Minibinder design against acyl carrier protein

Target, acyl carrier protein: MQNREQILAMLTTILVDEFEIDADAITPDANLYEELDLDSIDAVDLVIKLQQLTGKKIQPDEFKSVRTVNDVVNAIEGLVKD

Starting minibinder, 67 residues: SEAEKQRYVEQMKSLLKRIKASDDQKESISLQRQAVSVLREIRDKYGRREMNELFGQAVDELIAAIQ

Predicted structure:
Amino acid sequence: MQNREQILAMLTTILVDEFEIDADAITPDANLYEELDLDSIDAVDLVIKLQQLTGKKIQPDEFKSVRTVNDVVNAIEGLVKD
Amino acid sequence: SEAEKQRYVEQMKSLLKRIKASDDQKESISLQRQAVSVLREIRDKYGRREMNELFGQAVDELIAAIQ
């Protein structure tokens, strides 16, 4: 099980490599939609990617409530604990 | 063009049907990524507004299929 720091690093790599987001903009408090310019298609793609990497399903409530990078880290942490 | 938009609509419908019918998680994930790629092409060609008007239900169905 990776810790939160490792999860954040993995998520940062995905955001940079797949979504072309500047690594300097990726902070735990950064809003995915308002600050990082992701849209609903990008959010769905991110969820698919994370489910592919973890082998776990993300719950609808977590998907709807995700707003910041830290929210995604929390969701991944919950998935891997199960 | 309208013909091109209709081809995208039919492509998305086909992918969503295959996603819903699939019992194989690897196949389902691959189809889901293909569907996202198609949505990105539509957005890039026609903009977010047109994509949402034509395919908003497809986005909702893809979200449901991921669950």

The largely helical site on the target combines an acidic patch (D39, D42, D45), a hydrophobic strip (I41, V44, V47, I48) and a rim that includes Q52, K57, P60 and F63. The binder meets it with helices 2 and 3 and its C-terminal residue. All structures and outcomes here come from computational prediction, and none from laboratory measurement. Each trial mutates the best design so far and is compared with it. Residues belong to the binder unless marked as the target's.

1. I29→R/R40→M changes two residues of helix 2, where I29 rests against target Q52 and R40 forms salt bridges with target D42 and D45. The predicted consequence is that binding worsens, so the starting design stays. The variant cannot be placed reliably on the target. Losing a positive charge beside the acidic patch is a plausible cause, but the two mutations are not separated.

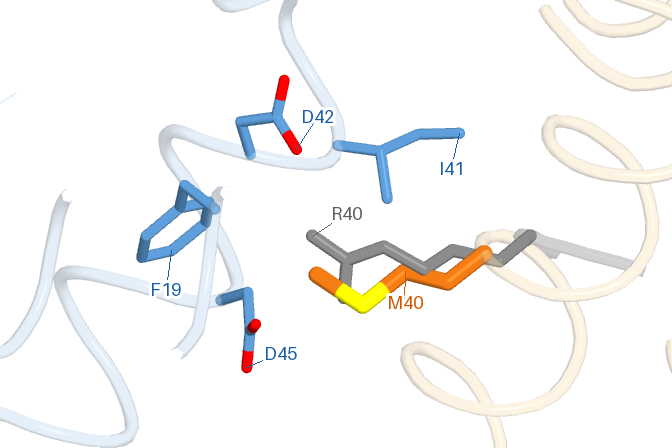
R40→M near target F19, I41, D42 and D45, with the old side chain in gray, the new one in orange and target residues in blue. Here and below, any dashes link polar atoms that lie close in one sampled model; only those that persist from model to model count as bonds in the text.

2. R43→L replaces a helix 2 arginine that pairs with target D39 and D42 and lies against target I41. As a result, predicted affinity decreases, and R43 stays. No dependable bound structure emerges. Leucine could offer hydrophobic contact but cannot pair with carboxylates, which suggests that the salt bridges matter here.

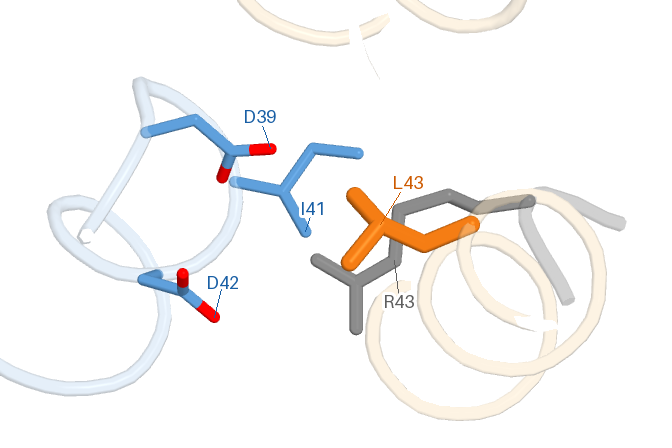
R43→L with target D39, I41 and D42.

3. I29→E/Q67→R alters the helix 2 contact with target Q52 and the terminal glutamine, which makes a backbone hydrogen bond with target K57 and touches target P60. The variant is modelled as a compromised binder and is dropped. Its placement is uncertain, so contacts offer no explanation. Both charged replacements of I29 accompany a loss, hinting at a hydrophobic preference, though neither is tested alone.

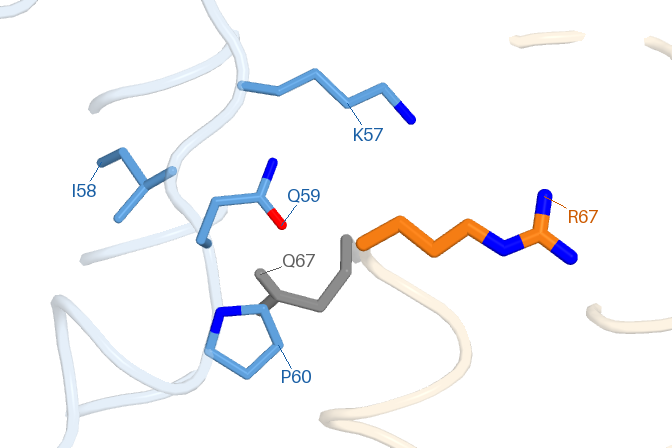
Q67→R with target K57, I58, Q59 and P60.

4. R33→Q removes a helix 2 arginine that pairs with target D45 and touches target I48, but also sits near the positive charge of target K49. Per the model, binding moves neither up nor down, and the starting design stays. Q33 hydrogen-bonds to target Q52, R48 gains a salt bridge with target D37, and V59 meets target S40. These contacts and the relief of repulsion may offset the lost charge pair.

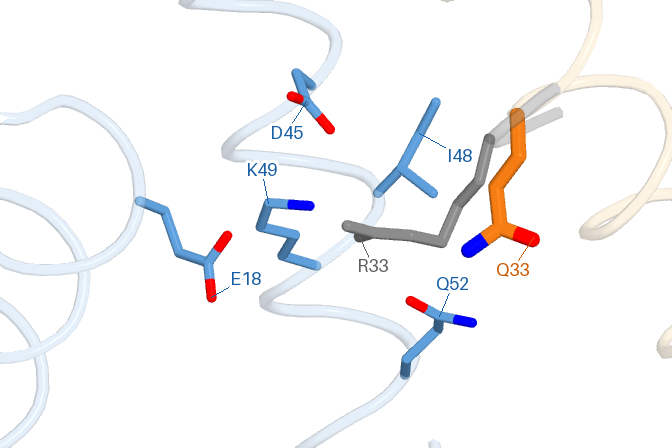
R33→Q with target D45, I48, K49 and Q52.

5. R40→I puts a branched hydrophobic residue in place of the arginine that bridges target D42 and D45. Binding is predicted to worsen, and the mutation is discarded. The complex is too uncertain to read contacts from, but this single change shows that position 40 matters, probably because the target's aspartates need a positive partner.

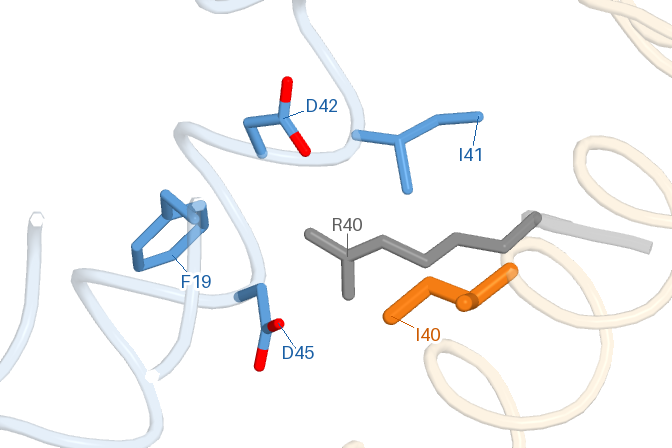
R40→I with target F19, I41, D42 and D45.

6. R40→P replaces the same partner of target D42 and D45 with proline. Computed affinity decreases as a result, and R40 stays. Again there is no well-defined binding mode. Besides removing the charge, proline lacks a backbone amide hydrogen and may distort helix 2.

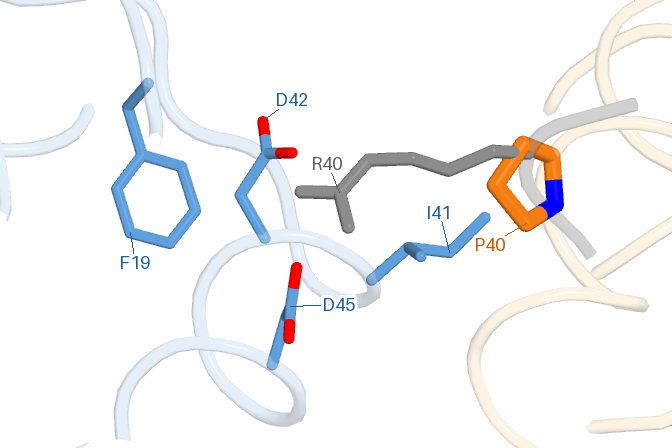
R40→P with target F19, I41, D42 and D45.

7. Q25→F/R40→K changes a helix 2 glutamine that only grazes target G55, along with the arginine paired with target D42 and D45. The variant behaves as an improved binder in the prediction, and both mutations are carried forward. F25 lies across target Q51, G55 and K57, and I29 now reaches target I48. K40 keeps a salt bridge with target D45, despite the like charge of target K49 nearby. The ring's wider coverage, the lysine's fit or both may explain the gain.

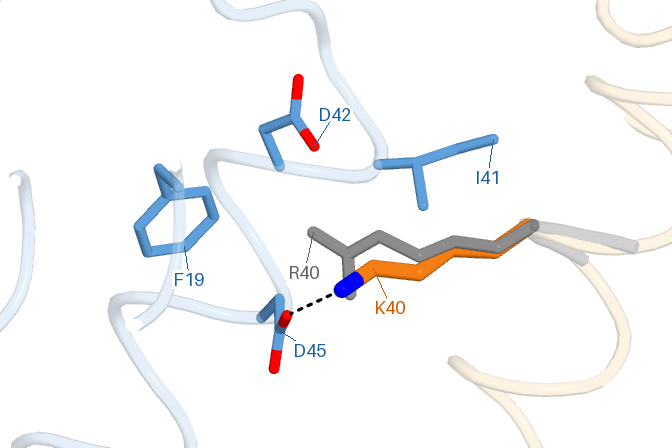
R40→K with target F19, I41, D42 and D45.

8. Q32→I/Q67→F replaces two glutamines: Q32 in helix 2 touches target I48, and Q67 contacts target K57 and P60. Modelled binding stays about level with the best design so far, and neither mutation is kept. I32 still meets target I48, while F67 spreads over target Q59, P60 and F63. The added surface may be cancelled by losses, since the terminal hydrogen bond disappears, R43 leaves target I41, and L62 leaves target V44.

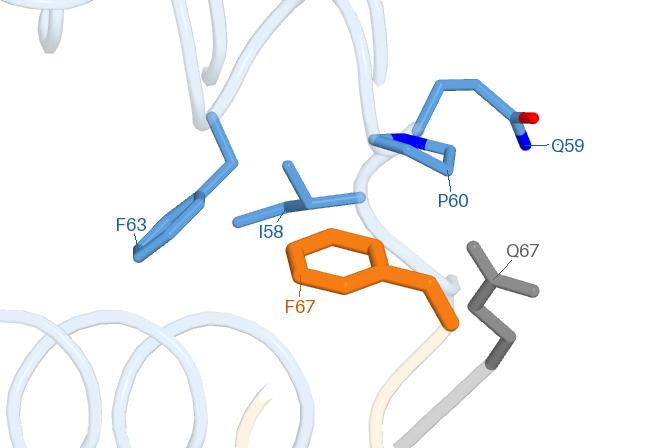
Q67→F with target I58, Q59, P60 and F63.

9. F25→Q/V36→T/K40→E removes the ring lying on target Q51, G55 and K57 and changes two helix 2 neighbours of target D45: the valine that touches it and the lysine that pairs with it. Predicted binding worsens sharply, and all three are discarded. The model finds no convincing arrangement of the complex. Repulsion between E40 and the acidic patch is the likeliest reason, although the other mutations may contribute.

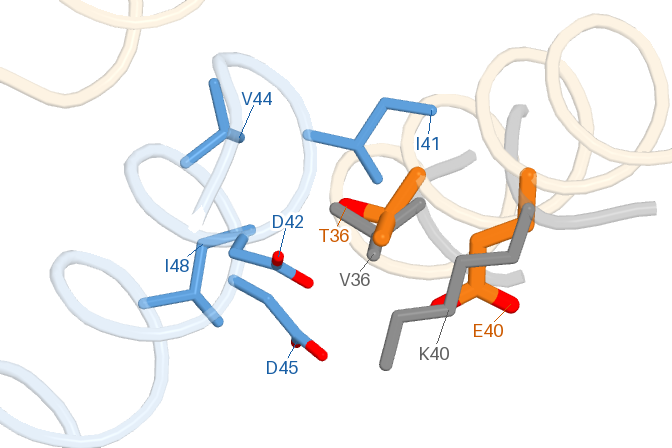
V36→T/K40→E with target I41, D42, V44, D45 and I48.

10. F25→Q/Q67→L takes the same ring off target Q51, G55 and K57 and replaces the terminal contact with target K57 and P60. Expected affinity holds, so F25 and Q67 stay. Q25 makes no lasting contact and I29 loses target I48, while L67 settles against target I58, P60 and F63. Either the leucine compensates for the missing ring, or K40 supplies much of the gain in trial 7.

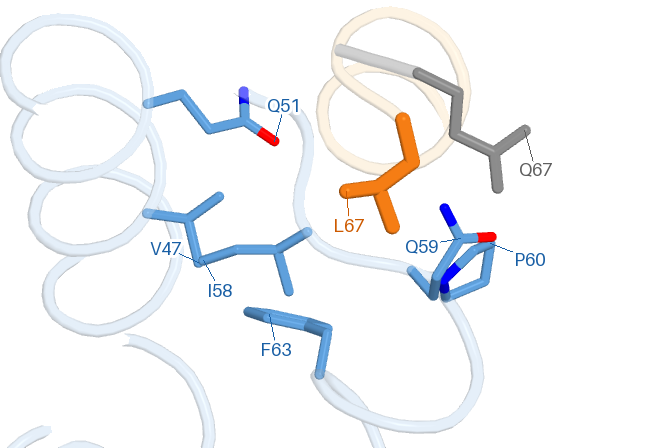
Q67→L with target I58, Q59, P60 and F63.

11. R33→L/Q57→G/A64→R changes R33, now lying against the like-charged target K49, and two helix 3 residues with no stable target contact. The variant is predicted to be about equivalent to the best design so far and is not kept. L33 touches target I48, while G57 and R64 remain off the interface. K40 loses its close packing with target D45, which may offset any benefit from reduced repulsion.

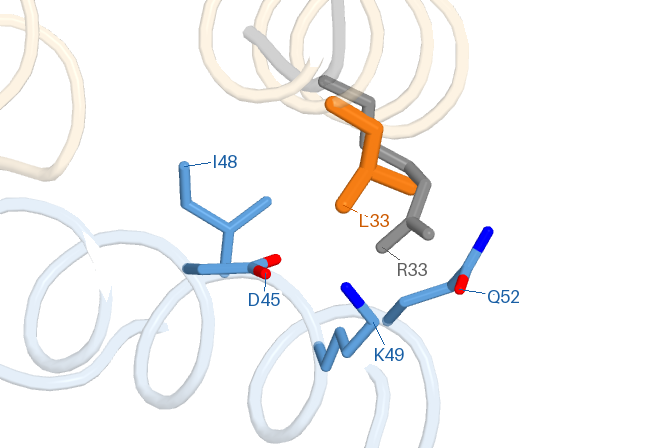
R33→L with target D45, I48, K49 and Q52.

12. R43→L/Q67→M replaces the arginine that bridges target D39 and D42 and covers target I41, plus the glutamine at target K57 and P60. Per the model, binding moves downward, and the pair is dropped. L43 only brushes target D39, and M67 keeps target P60 without the hydrogen bond. F25 gains target K56 and K40 gains target I41, while I29 loses target I48. Given trial 2, the missing R43 salt bridges are the probable cause.

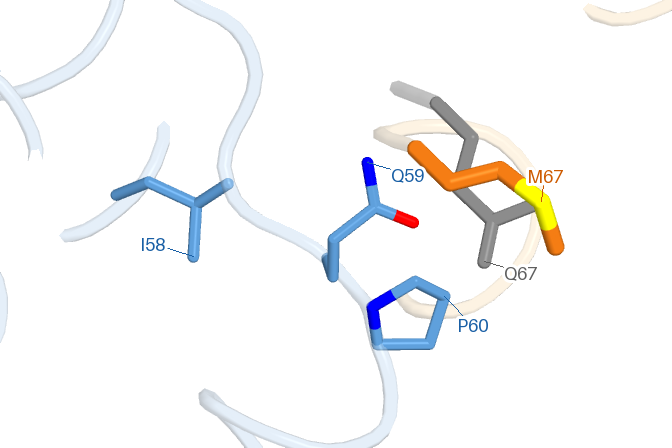
Q67→M with target I58, Q59 and P60.

13. K40→R/L62→F restores arginine where lysine pairs with target D45 and enlarges a helix 3 residue resting on target V44. In the prediction, binding worsens, so K40 and L62 stay. R40 bridges target D42 and D45 and touches target F19, while F62 reaches target V44 and I48. However, target D39 loses its packing with R43 and its salt bridge with R48, and I66 loses target I48. The larger side chains may gain contacts at their neighbours' expense.

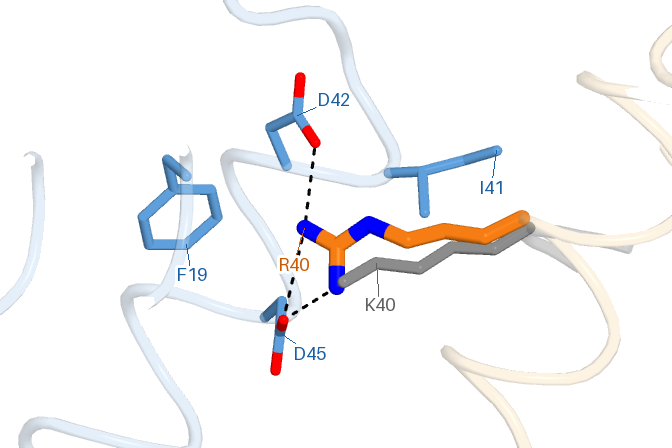
K40→R with target F19, I41, D42 and D45.

14. L39→I/I66→L swaps isomers along the hydrophobic strip, where L39 in helix 2 meets target I41 and I66 in helix 3 meets target V47 and I48. Computed affinity holds, and neither swap is kept. I39 retains target I41, which V36 now also touches, but L66 keeps only target V47, and K40 sits less closely against target D45. These positions seem to tolerate modest changes in hydrophobic shape.

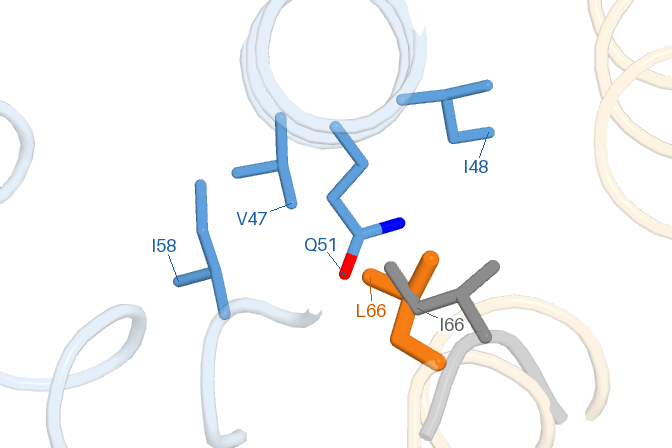
I66→L with target V47, I48, Q51 and I58.

15. Q32→S/D44→A/I63→M changes Q32 beside target I48, a helix 2 aspartate with no persistent contact, and a helix 3 isoleucine on target V44. The variant is modelled as an improved binder, and all three mutations are carried forward. M63 extends over target A43, V44 and V47, S32 keeps target I48, and A44 stays out of contact. V59 gains target S40, and I66 gains a backbone hydrogen bond with target Q51. Flexible methionine and small serine may seat the helices better, and removing a negative charge may suit the acidic target, but no single effect is isolated.

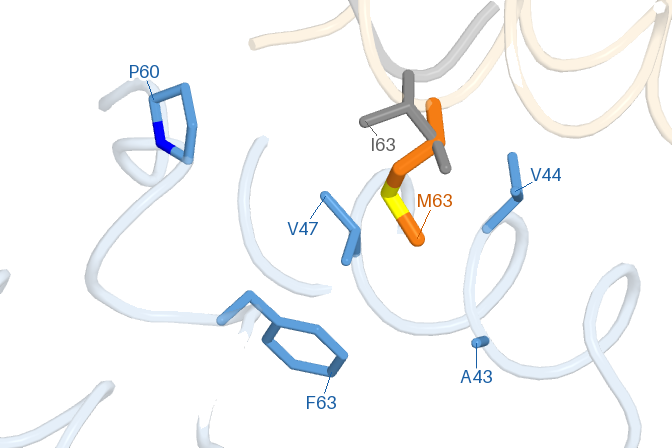
I63→M with target A43, V44, V47, P60 and F63.

16. R33→Q/M51→A changes R33, which now touches target I48 and hydrogen-bonds to target Q52, and shortens a helix 3 methionine lying on target I41. Predicted binding moves upward, and both mutations are kept. Q33 preserves the hydrogen bond, while A51 no longer reaches the target, so the contacts do not explain the gain. R33→Q alone is neutral in trial 4, but the surrounding sequence now differs, so M51→A cannot take sole credit.

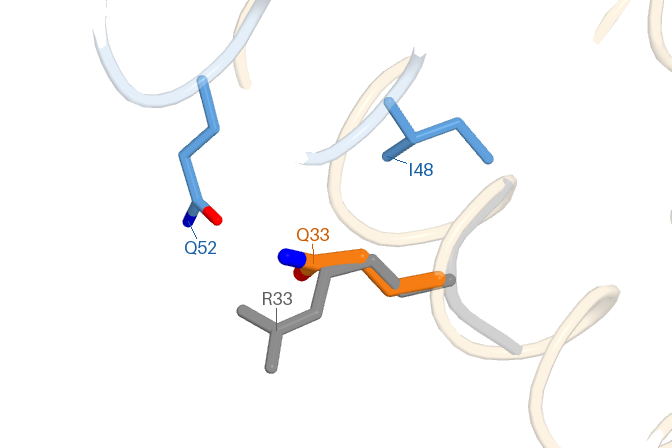
R33→Q with target I48 and Q52.

17. E50→R reverses the charge of a helix 3 residue that has no regular contact with the target. The predicted consequence is that binding improves, and the mutation is kept. R50 has no such contact either. A longer-range attraction to the acidic target or an effect on the binder's own fold could be responsible.

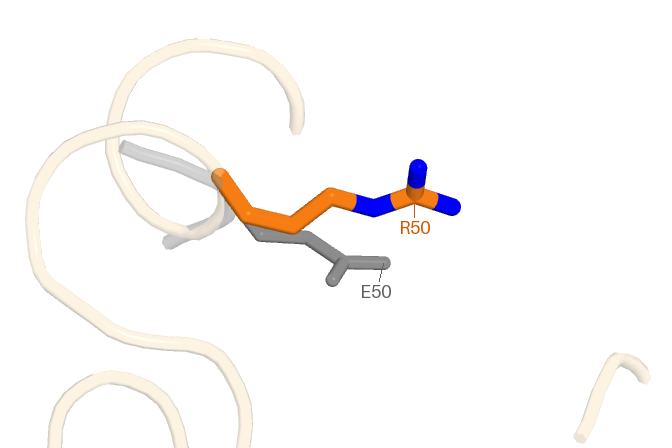
E50→R, with no target residue close enough to be drawn.

The best design overall comes from trial 17 and carries Q25→F/Q32→S/R33→Q/R40→K/D44→A/E50→R/M51→A/I63→M. It is predicted to bind far better than the starting design, and its interface is modelled with confidence.

Final sequence: SEAEKQRYVEQMKSLLKRIKASDDFKESISLSQQAVSVLKEIRAKYGRRRANELFGQAVDELMAAIQ

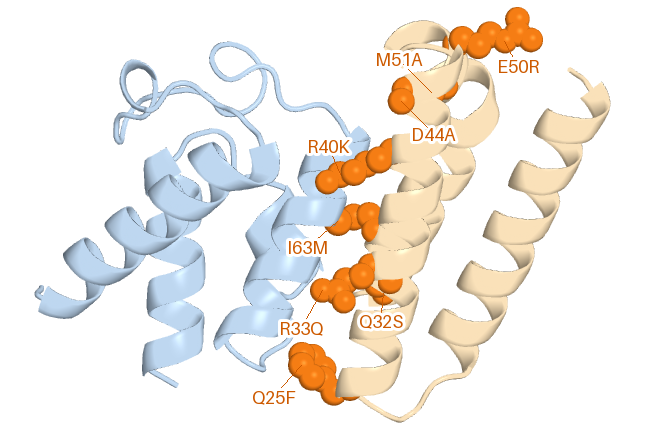
The whole final complex, with the target in pale blue, the binder in pale orange and side chains that differ from the start as orange spheres.

The predictions favor a binder that meets the target's acidic patch with positive side chains. K40 pairs with target D45, R43 with target D39 and D42, and R48 with target D37, D39 and D42. Lysine may suit position 40 better than arginine, although both comparisons include a second mutation. Arginine is also favored over glutamate at position 50, outside the direct interface.

Along the target's hydrophobic strip, the favored design uses aliphatic side chains and methionine: L39 and V59 on target I41, L62 and M63 on target V44, and I66 on target V47 and I48. The small S32 also meets target I48. At the rim, F25 covers target Q51 and G55 to K57, I29 lies against target I48, Q51 and Q52, and neutral Q33 hydrogen-bonds to target Q52. Position 33 does not appear to need a charge, and variants with a hydrophobic residue at 67 show no net gain.

The predictions argue most clearly against hydrophobic residues, proline or a negative charge at position 40, and against leucine at 43. Charged residues at 29 and phenylalanine at 62 also warrant caution, though they appear only alongside other mutations.